# Mutating a nanobody against Burkholderia acyl carrier protein

Target, Burkholderia acyl carrier protein: MEIEKSIAEFLKRNSGSDEIISADDVFRSGLVNSLFAMQIVMFVQREFEIVISDADLTIDNFKNFEAIVDLVRRKRGGRVVTA

Starting nanobody, numbered sequentially: QVQLQESGGGLVAAGGSLRLSCAASGNSFRIILAGWYRQAPGKERELVASILGSGETRYADSVKGRFTISRDNAKNTVYLAMASLKPEDTAVYYCAALLRSTSGPSNDLSGAEQYWGQGTQVTVSS

Modelled complex:
């Protein structure tokens, strides 16, 4: 399943809203940020076999659908491995 | 078993202040990011404030300017300072956090999991 479709499906399922994928900043109201970020981290690490780091946990990386897709692409293409 | 333990709740008069604390038990886990949630009787649980790994914070509109979320990494604790409390703030307050084991690489979130506290009651008298 391609990255965009998989993330979109997850976001819609967990927010209950199709509009989440077109929102500019889902954290602006404070309604969907820490719990949402926790769920996204767990999902993307498992689904795409990537490792998220403390430094990746910024609002800019999780503020909307496009940001999350870009984060996943960076982590898959720029594998985070020490050593 | 890992537990998040809330404390600092209680009964307070309108206009008063409280500070809630959320600590991960022991030293086997670190709080990576956290949020405070609340649930009033007959209502759904709602996000109140969050703090990300970067230190960035967000607040529900209903509490902006009155509540402050913060963290103390040395104590592995997250706080919610509540001021100018209103009867509408009456609820059970829950901490939720993403916890990482201290036995792994320090920057690696592999195996990090979400945990909830048991809740602490805040009652603002009206």

All structures and binding changes here are computed predictions, not measurements.

## A97->V, N107->K

Q: In the binder's CDR3, A97 grazes target M38, and N107 grazes target I52, S53 and D54. Is my colleague right that A97->V with N107->K weakens predicted binding?

A: Yes, so the start remains the running best. No reliable pose emerges to explain why.

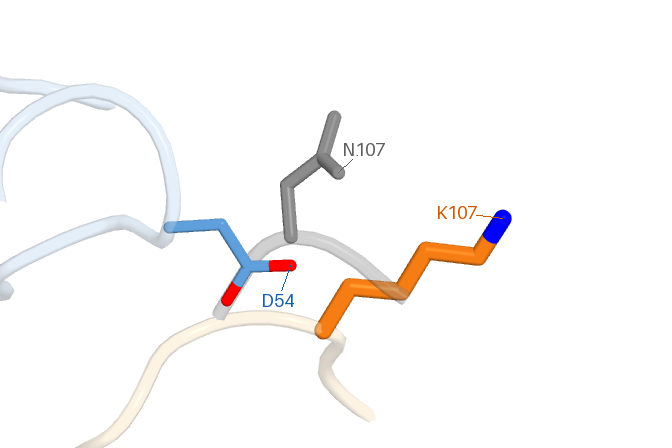
N107->K overlaid on the earlier pose near target D54, with the old side chain gray, the new orange and the target blue. In every panel, a dashed line is a polar contact in that particular model; a bond that most other predictions lack is treated as absent in the text.

## L109->Q

Q: CDR3's L109 packs against target I52, S53 and L57, and its backbone hydrogen-bonds to Q45 and I52. Does L109->Q reduce predicted affinity?

A: No, it rises, and this becomes the running best. Q109 touches only target V51, but binder R100 gains a hydrogen bond to Q45, and binder L52 and E56 gain packing. The benefit may come from the loops resettling.

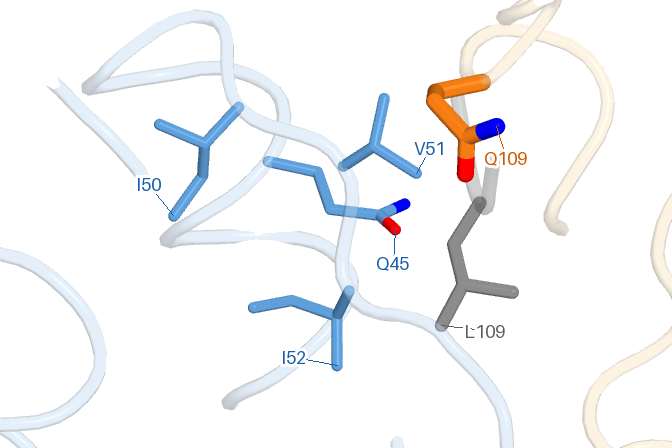
L109->Q, old binder overlaid on the new pose, near target Q45, V51 and I52.

## L33->I, R58->E, S110->R

Q: Binder L33 (CDR1) touches target M38, R58 (CDR2) touches F27 and I59, and S110 (CDR3) brushes R46. Which way do L33->I, R58->E and S110->R move predicted binding?

A: Upward, and all are kept. I33 adds target A37 and L57, while E58 retains only I59. R110 lies against target E49 and bonds through its backbone to Q45. Fuller hydrophobic packing and complementary charge may both help.

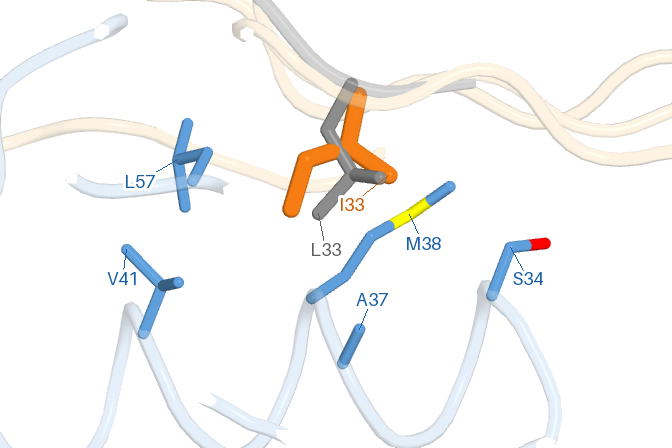
L33->I near target A37, M38 and L57.

## L52->I, R110->H, G111->S

Q: Binder L52 (CDR2) rests on target L57, T58 and I59; R110 contacts Q45 and E49; G111 skims Q45. Do L52->I, R110->H and G111->S tighten or loosen the modelled complex?

A: They loosen it greatly and are dropped. Binder I52 keeps leucine's partners, but H110 and S111 make little contact, and I33 loses target A37. Losing arginine's contacts is one plausible cause.

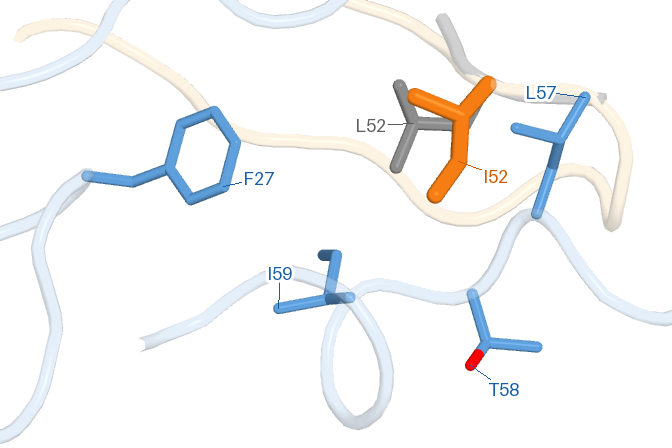
L52->I near target L57, T58 and I59.

## A97->R

Q: Binder A97 scarcely reaches target M38. Does A97->R bind more poorly in the model, as my colleague thinks?

A: Yes, far more poorly, with no dependable pose, so alanine stays. A long, charged side chain probably fits badly beside this hydrophobic surface.

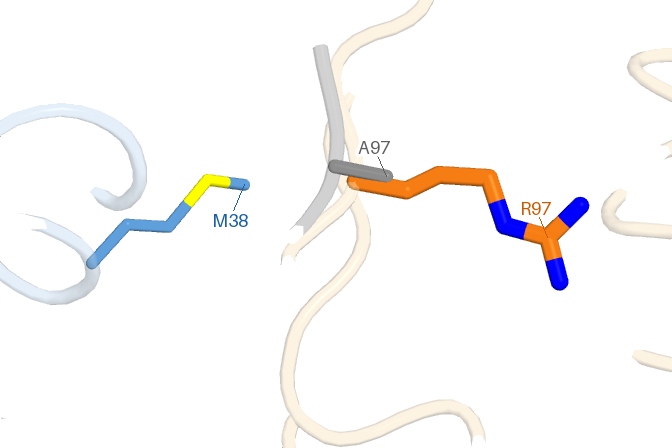
A97->R near target M38.

## G53->E, E58->W

Q: In CDR2, G53 brushes target D54 and L57, and E58 touches I59. Do G53->E and E58->W reduce predicted affinity?

A: Yes, sharply, and both are discarded. Without a trustworthy pose, repulsion from target D54 and crowding by tryptophan remain guesses.

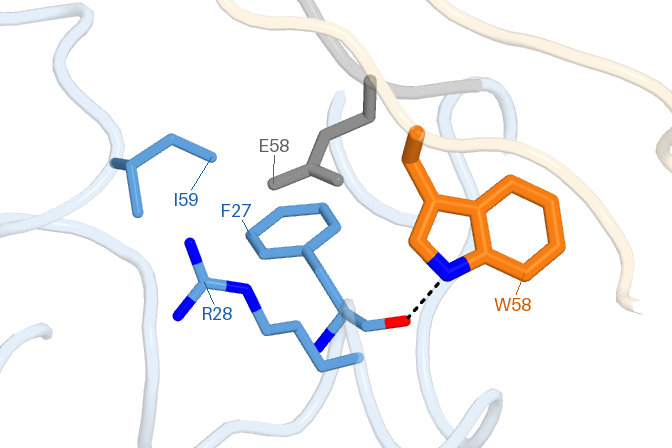
E58->W near target F27, R28 and I59.

## L52->F, E56->D

Q: Binder L52 touches target L57, T58 and I59; E56 touches the latter two and hydrogen-bonds to I59's backbone. In which direction do L52->F and E56->D shift predicted binding?

A: Upward, giving a new running best. D56 preserves glutamate's contacts, while F52 trades target T58 for F27, S34 and A37. The ring plausibly fills a hydrophobic hollow, though neither mutation is tested alone.

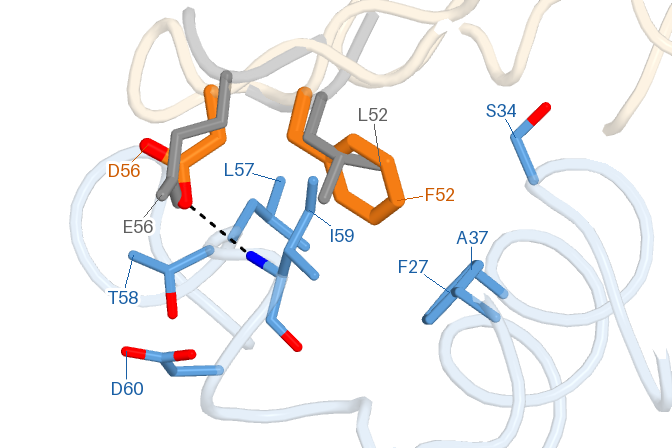
L52->F and E56->D near target F27, S34, A37 and I59.

## S54->A

Q: CDR2's S54 pairs backbones with target D54 and L57, makes another hydrogen bond to L57 and touches T58. Does S54->A tighten or loosen the modelled complex?

A: Neither appreciably, so serine stays. A54 keeps the backbone pairing and touches target A55 instead of T58, suggesting the hydroxyl is dispensable.

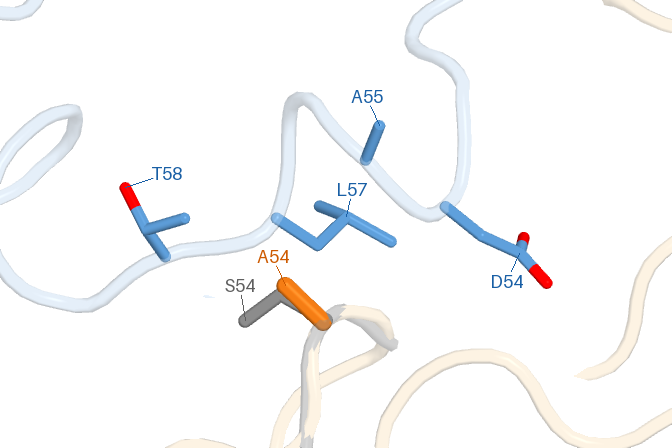
S54->A near target D54, A55, L57 and T58.

## F29->Y, I32->L, S54->A

Q: In CDR1, F29 has no stable target contact and I32 touches target L57; S54 pairs backbones as before. My colleague expects F29->Y, I32->L and S54->A to weaken binding. Do you agree?

A: Predicted binding strengthens, and all are carried forward. Y29 stays off the target, L32 keeps L57 and A54 keeps its pairing. Binder R100 loses a salt bridge to target D54, and Q109 a bond to Q45. These contacts do not explain the gain.

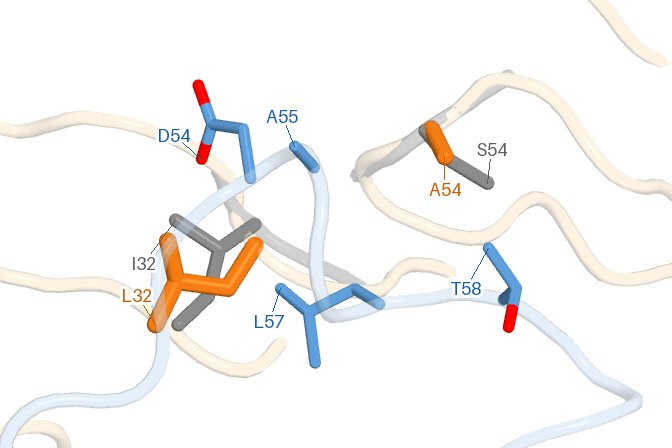
S54->A and I32->L near target D54, A55 and L57.

## A54->N, L98->V, R110->N

Q: Binder A54 touches target A55, L98 (CDR3) covers M38, V41 and M42, and R110 contacts Q45 and E49. Do A54->N, L98->V and R110->N reduce predicted affinity?

A: Yes, greatly, so none is kept. N54 preserves the backbone pairing, but the shorter V98 misses target V41, and N110 loses arginine's contacts. Those losses may outweigh a new salt bridge from binder E113 to target R46.

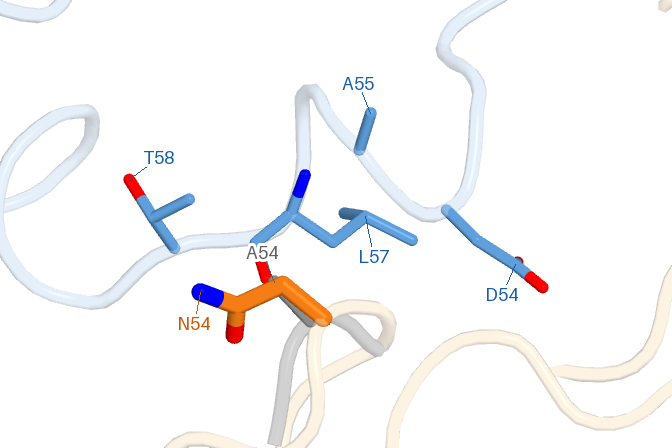
A54->N near target D54, L57 and T58.

## I33->T, R100->M, A112->N

Q: Binder I33 contacts target A37, M38 and L57; R100 hydrogen-bonds to I52's backbone; A112 skims M42 and Q45. Which way do I33->T, R100->M and A112->N move predicted binding?

A: Steeply downward, so the running best stands. T33 retains only target M38, M100 cannot make arginine's side-chain bond, and N112 merely brushes Q45. Lost packing and bonding probably both contribute.

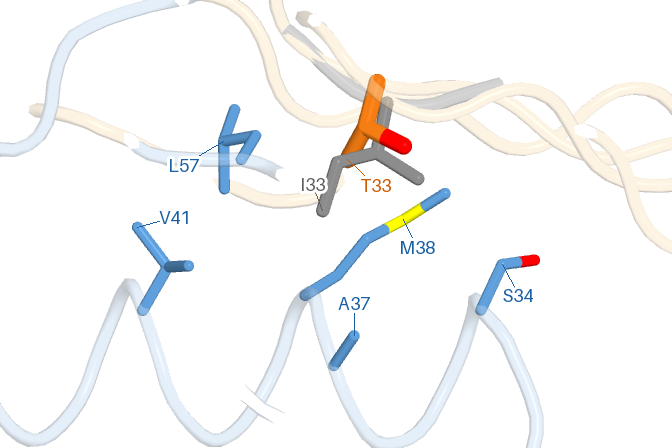
I33->T near target A37, M38 and L57.

## F52->A, R110->K, Q114->N

Q: Binder F52 nestles among target F27, S34, A37, L57 and I59; R110 contacts Q45 and E49; Q114 (CDR3) touches M38 and M42. Do F52->A, R110->K and Q114->N tighten or loosen the modelled complex?

A: They loosen it severely and are dropped. No credible pose remains. Removing the ring may leave a cavity, but every side chain here shrinks.

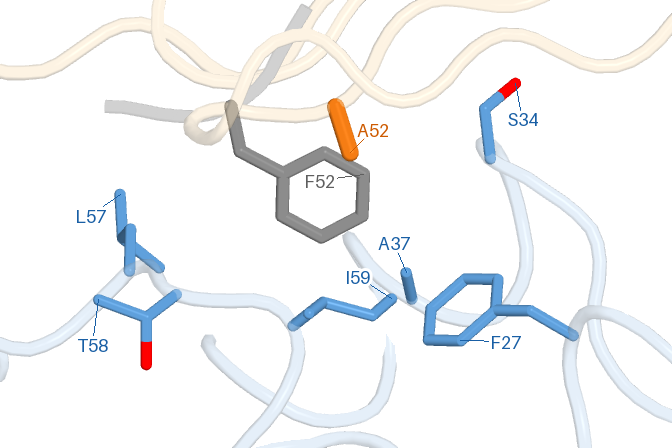
F52->A near target F27, A37, L57 and I59.

## A54->G, R100->L, P105->S

Q: Binder A54 touches target A55, R100 bonds to I52, and P105 has no lasting contact. Is my colleague right that A54->G, R100->L and P105->S weaken predicted binding?

A: Yes, and the variant is set aside. G54 still pairs backbones but loses target A55; L100 and S105 make no consistent contact. The missing methyl and arginine bond are both suspects.

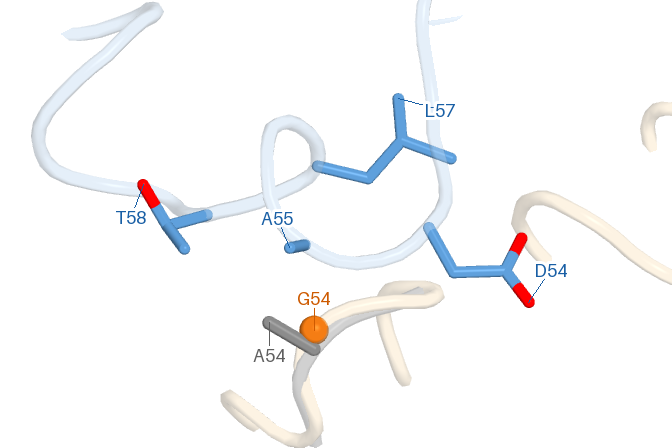
A54->G near target D54, A55 and L57.

## L98->K, A112->M

Q: Binder L98 covers target M38, V41 and M42, while A112 skims M42 and Q45. Do L98->K and A112->M reduce predicted affinity?

A: Yes, drastically, and neither stays. The pose becomes uncertain. Lysine's charge probably suits this oily patch poorly, though methionine could also crowd it.

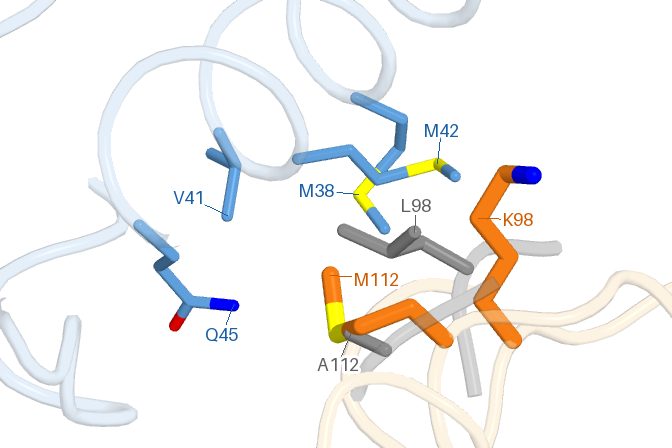
L98->K and A112->M near target M38, V41, M42 and Q45.

## I33->T, D56->H, E58->H

Q: Binder I33 contacts target A37, M38 and L57; D56 holds T58 and I59; E58 now touches N33 and bonds to S34's backbone. Where do I33->T, D56->H and E58->H take predicted binding?

A: Far downward, so all are discarded. T33 again keeps only target M38, both histidines lose the acids' hydrogen bonds, and binder A54 loses its backbone pairing. CDR2 seems to shift out of place.

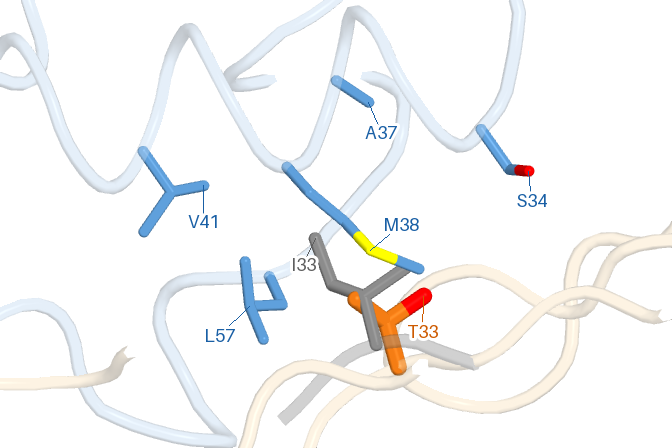
I33->T near target S34, A37, M38 and L57.

## L32->T, A97->Y, R110->P

Q: Binder L32 touches target L57, A97 grazes M38, and R110 contacts Q45 and E49. Do L32->T, A97->Y and R110->P tighten or loosen the modelled complex?

A: They loosen it markedly and are dropped. T32 and Y97 keep similar contacts, but P110 disengages. Proline lacks both a positive charge and a backbone NH, which may matter here.

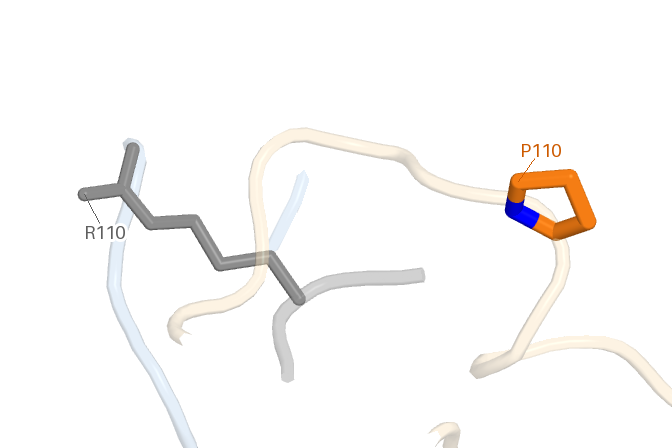
R110->P, old binder overlaid on the new pose, with no target residue close enough to draw.

## L32->A, R110->K, E113->D

Q: Binder L32 rests on target L57, R110 meets Q45 and E49, and E113 brushes M42. Do L32->A, R110->K and E113->D bind more poorly in the model, as my colleague suspects?

A: Yes, and the running best stands. A32 hardly reaches target L57, D113 changes little, and K110 loses steady contact. Charge alone seems insufficient to replace arginine.

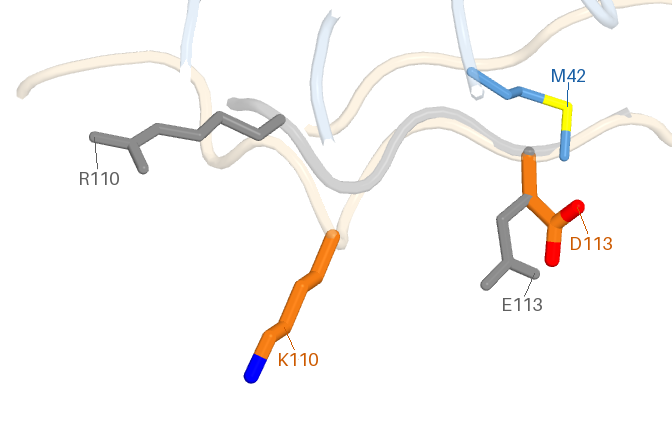
R110->K and E113->D, old binder overlaid on the new pose, near target M42.

## L32->F, D56->E

Q: Binder L32 touches target L57, while D56 touches T58 and bonds to I59's backbone. Do L32->F and D56->E reduce predicted affinity?

A: Yes, greatly, so neither is kept. Yet F32 adds target V41, I52, S53 and D54, and E56 retains aspartate's contacts. The contacts leave the loss unexplained: touching more need not mean fitting better.

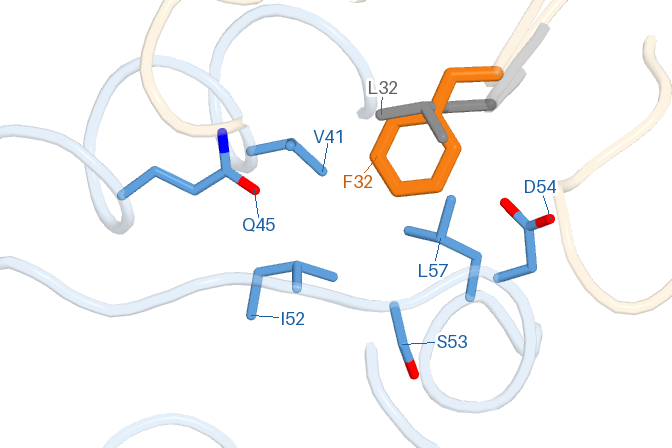
L32->F near target V41, I52, S53, D54 and L57.

## G35->S, E58->Y

Q: CDR1's G35 grazes target M38, and binder E58 touches N33 and bonds to S34's backbone. In which direction do G35->S and E58->Y move predicted binding?

A: Downward, and both are dropped. S35 gains a hydrogen bond to target S34, but Y58 only skims I59, and binder F52 loses S34. The new bond apparently cannot repay those losses.

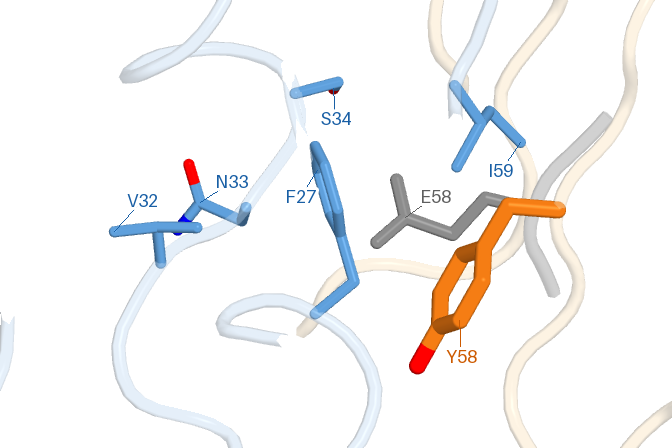
E58->Y near target F27, N33, S34 and I59.

## What this target wants

The best design carries F29->Y, I32->L, L33->I, L52->F, S54->A, E56->D, R58->E, L109->Q and S110->R. It has a confidently modelled interface and is predicted to bind far better than the start.

Final sequence: QVQLQESGGGLVAAGGSLRLSCAASGNSYRILIAGWYRQAPGKERELVASIFGAGDTEYADSVKGRFTISRDNAKNTVYLAMASLKPEDTAVYYCAALLRSTSGPSNDQRGAEQYWGQGTQVTVSS

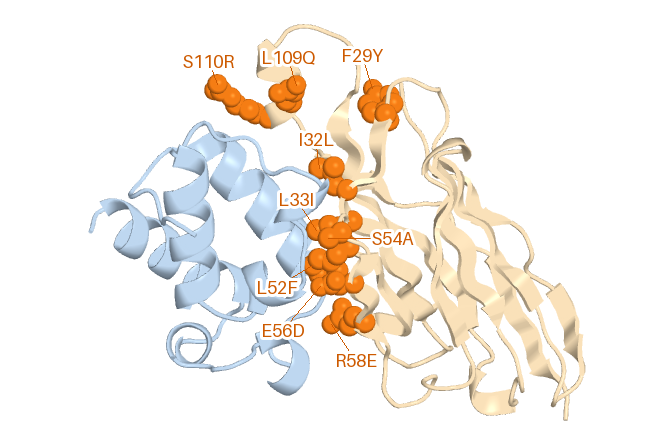
The final complex, target pale blue and binder pale orange, with changed side chains as orange spheres.

Most mutations came in groups, so individual preferences are inferences. The predictions favor a hydrophobic center: binder F52 against target F27, A37 and I59; L32 and I33 against L57; and L98 across M38, V41 and M42. Framework Y37 and W116 cover target L35.

Around this, they favor alanine or serine at binder 54, pairing backbones with target D54 and L57, and acidic D56 and E58 bonding to the backbones of target I59 and S34. In CDR3 they favor glutamine over leucine at 109, arginine at 100 for target I52's backbone, and arginine at 110 beside target Q45 and E49.

They disfavor arginine at binder 97 and, less certainly, lysine at 98, smaller side chains at 33, 52 or 98, rings at 32 or 58, and replacing R100 or R110.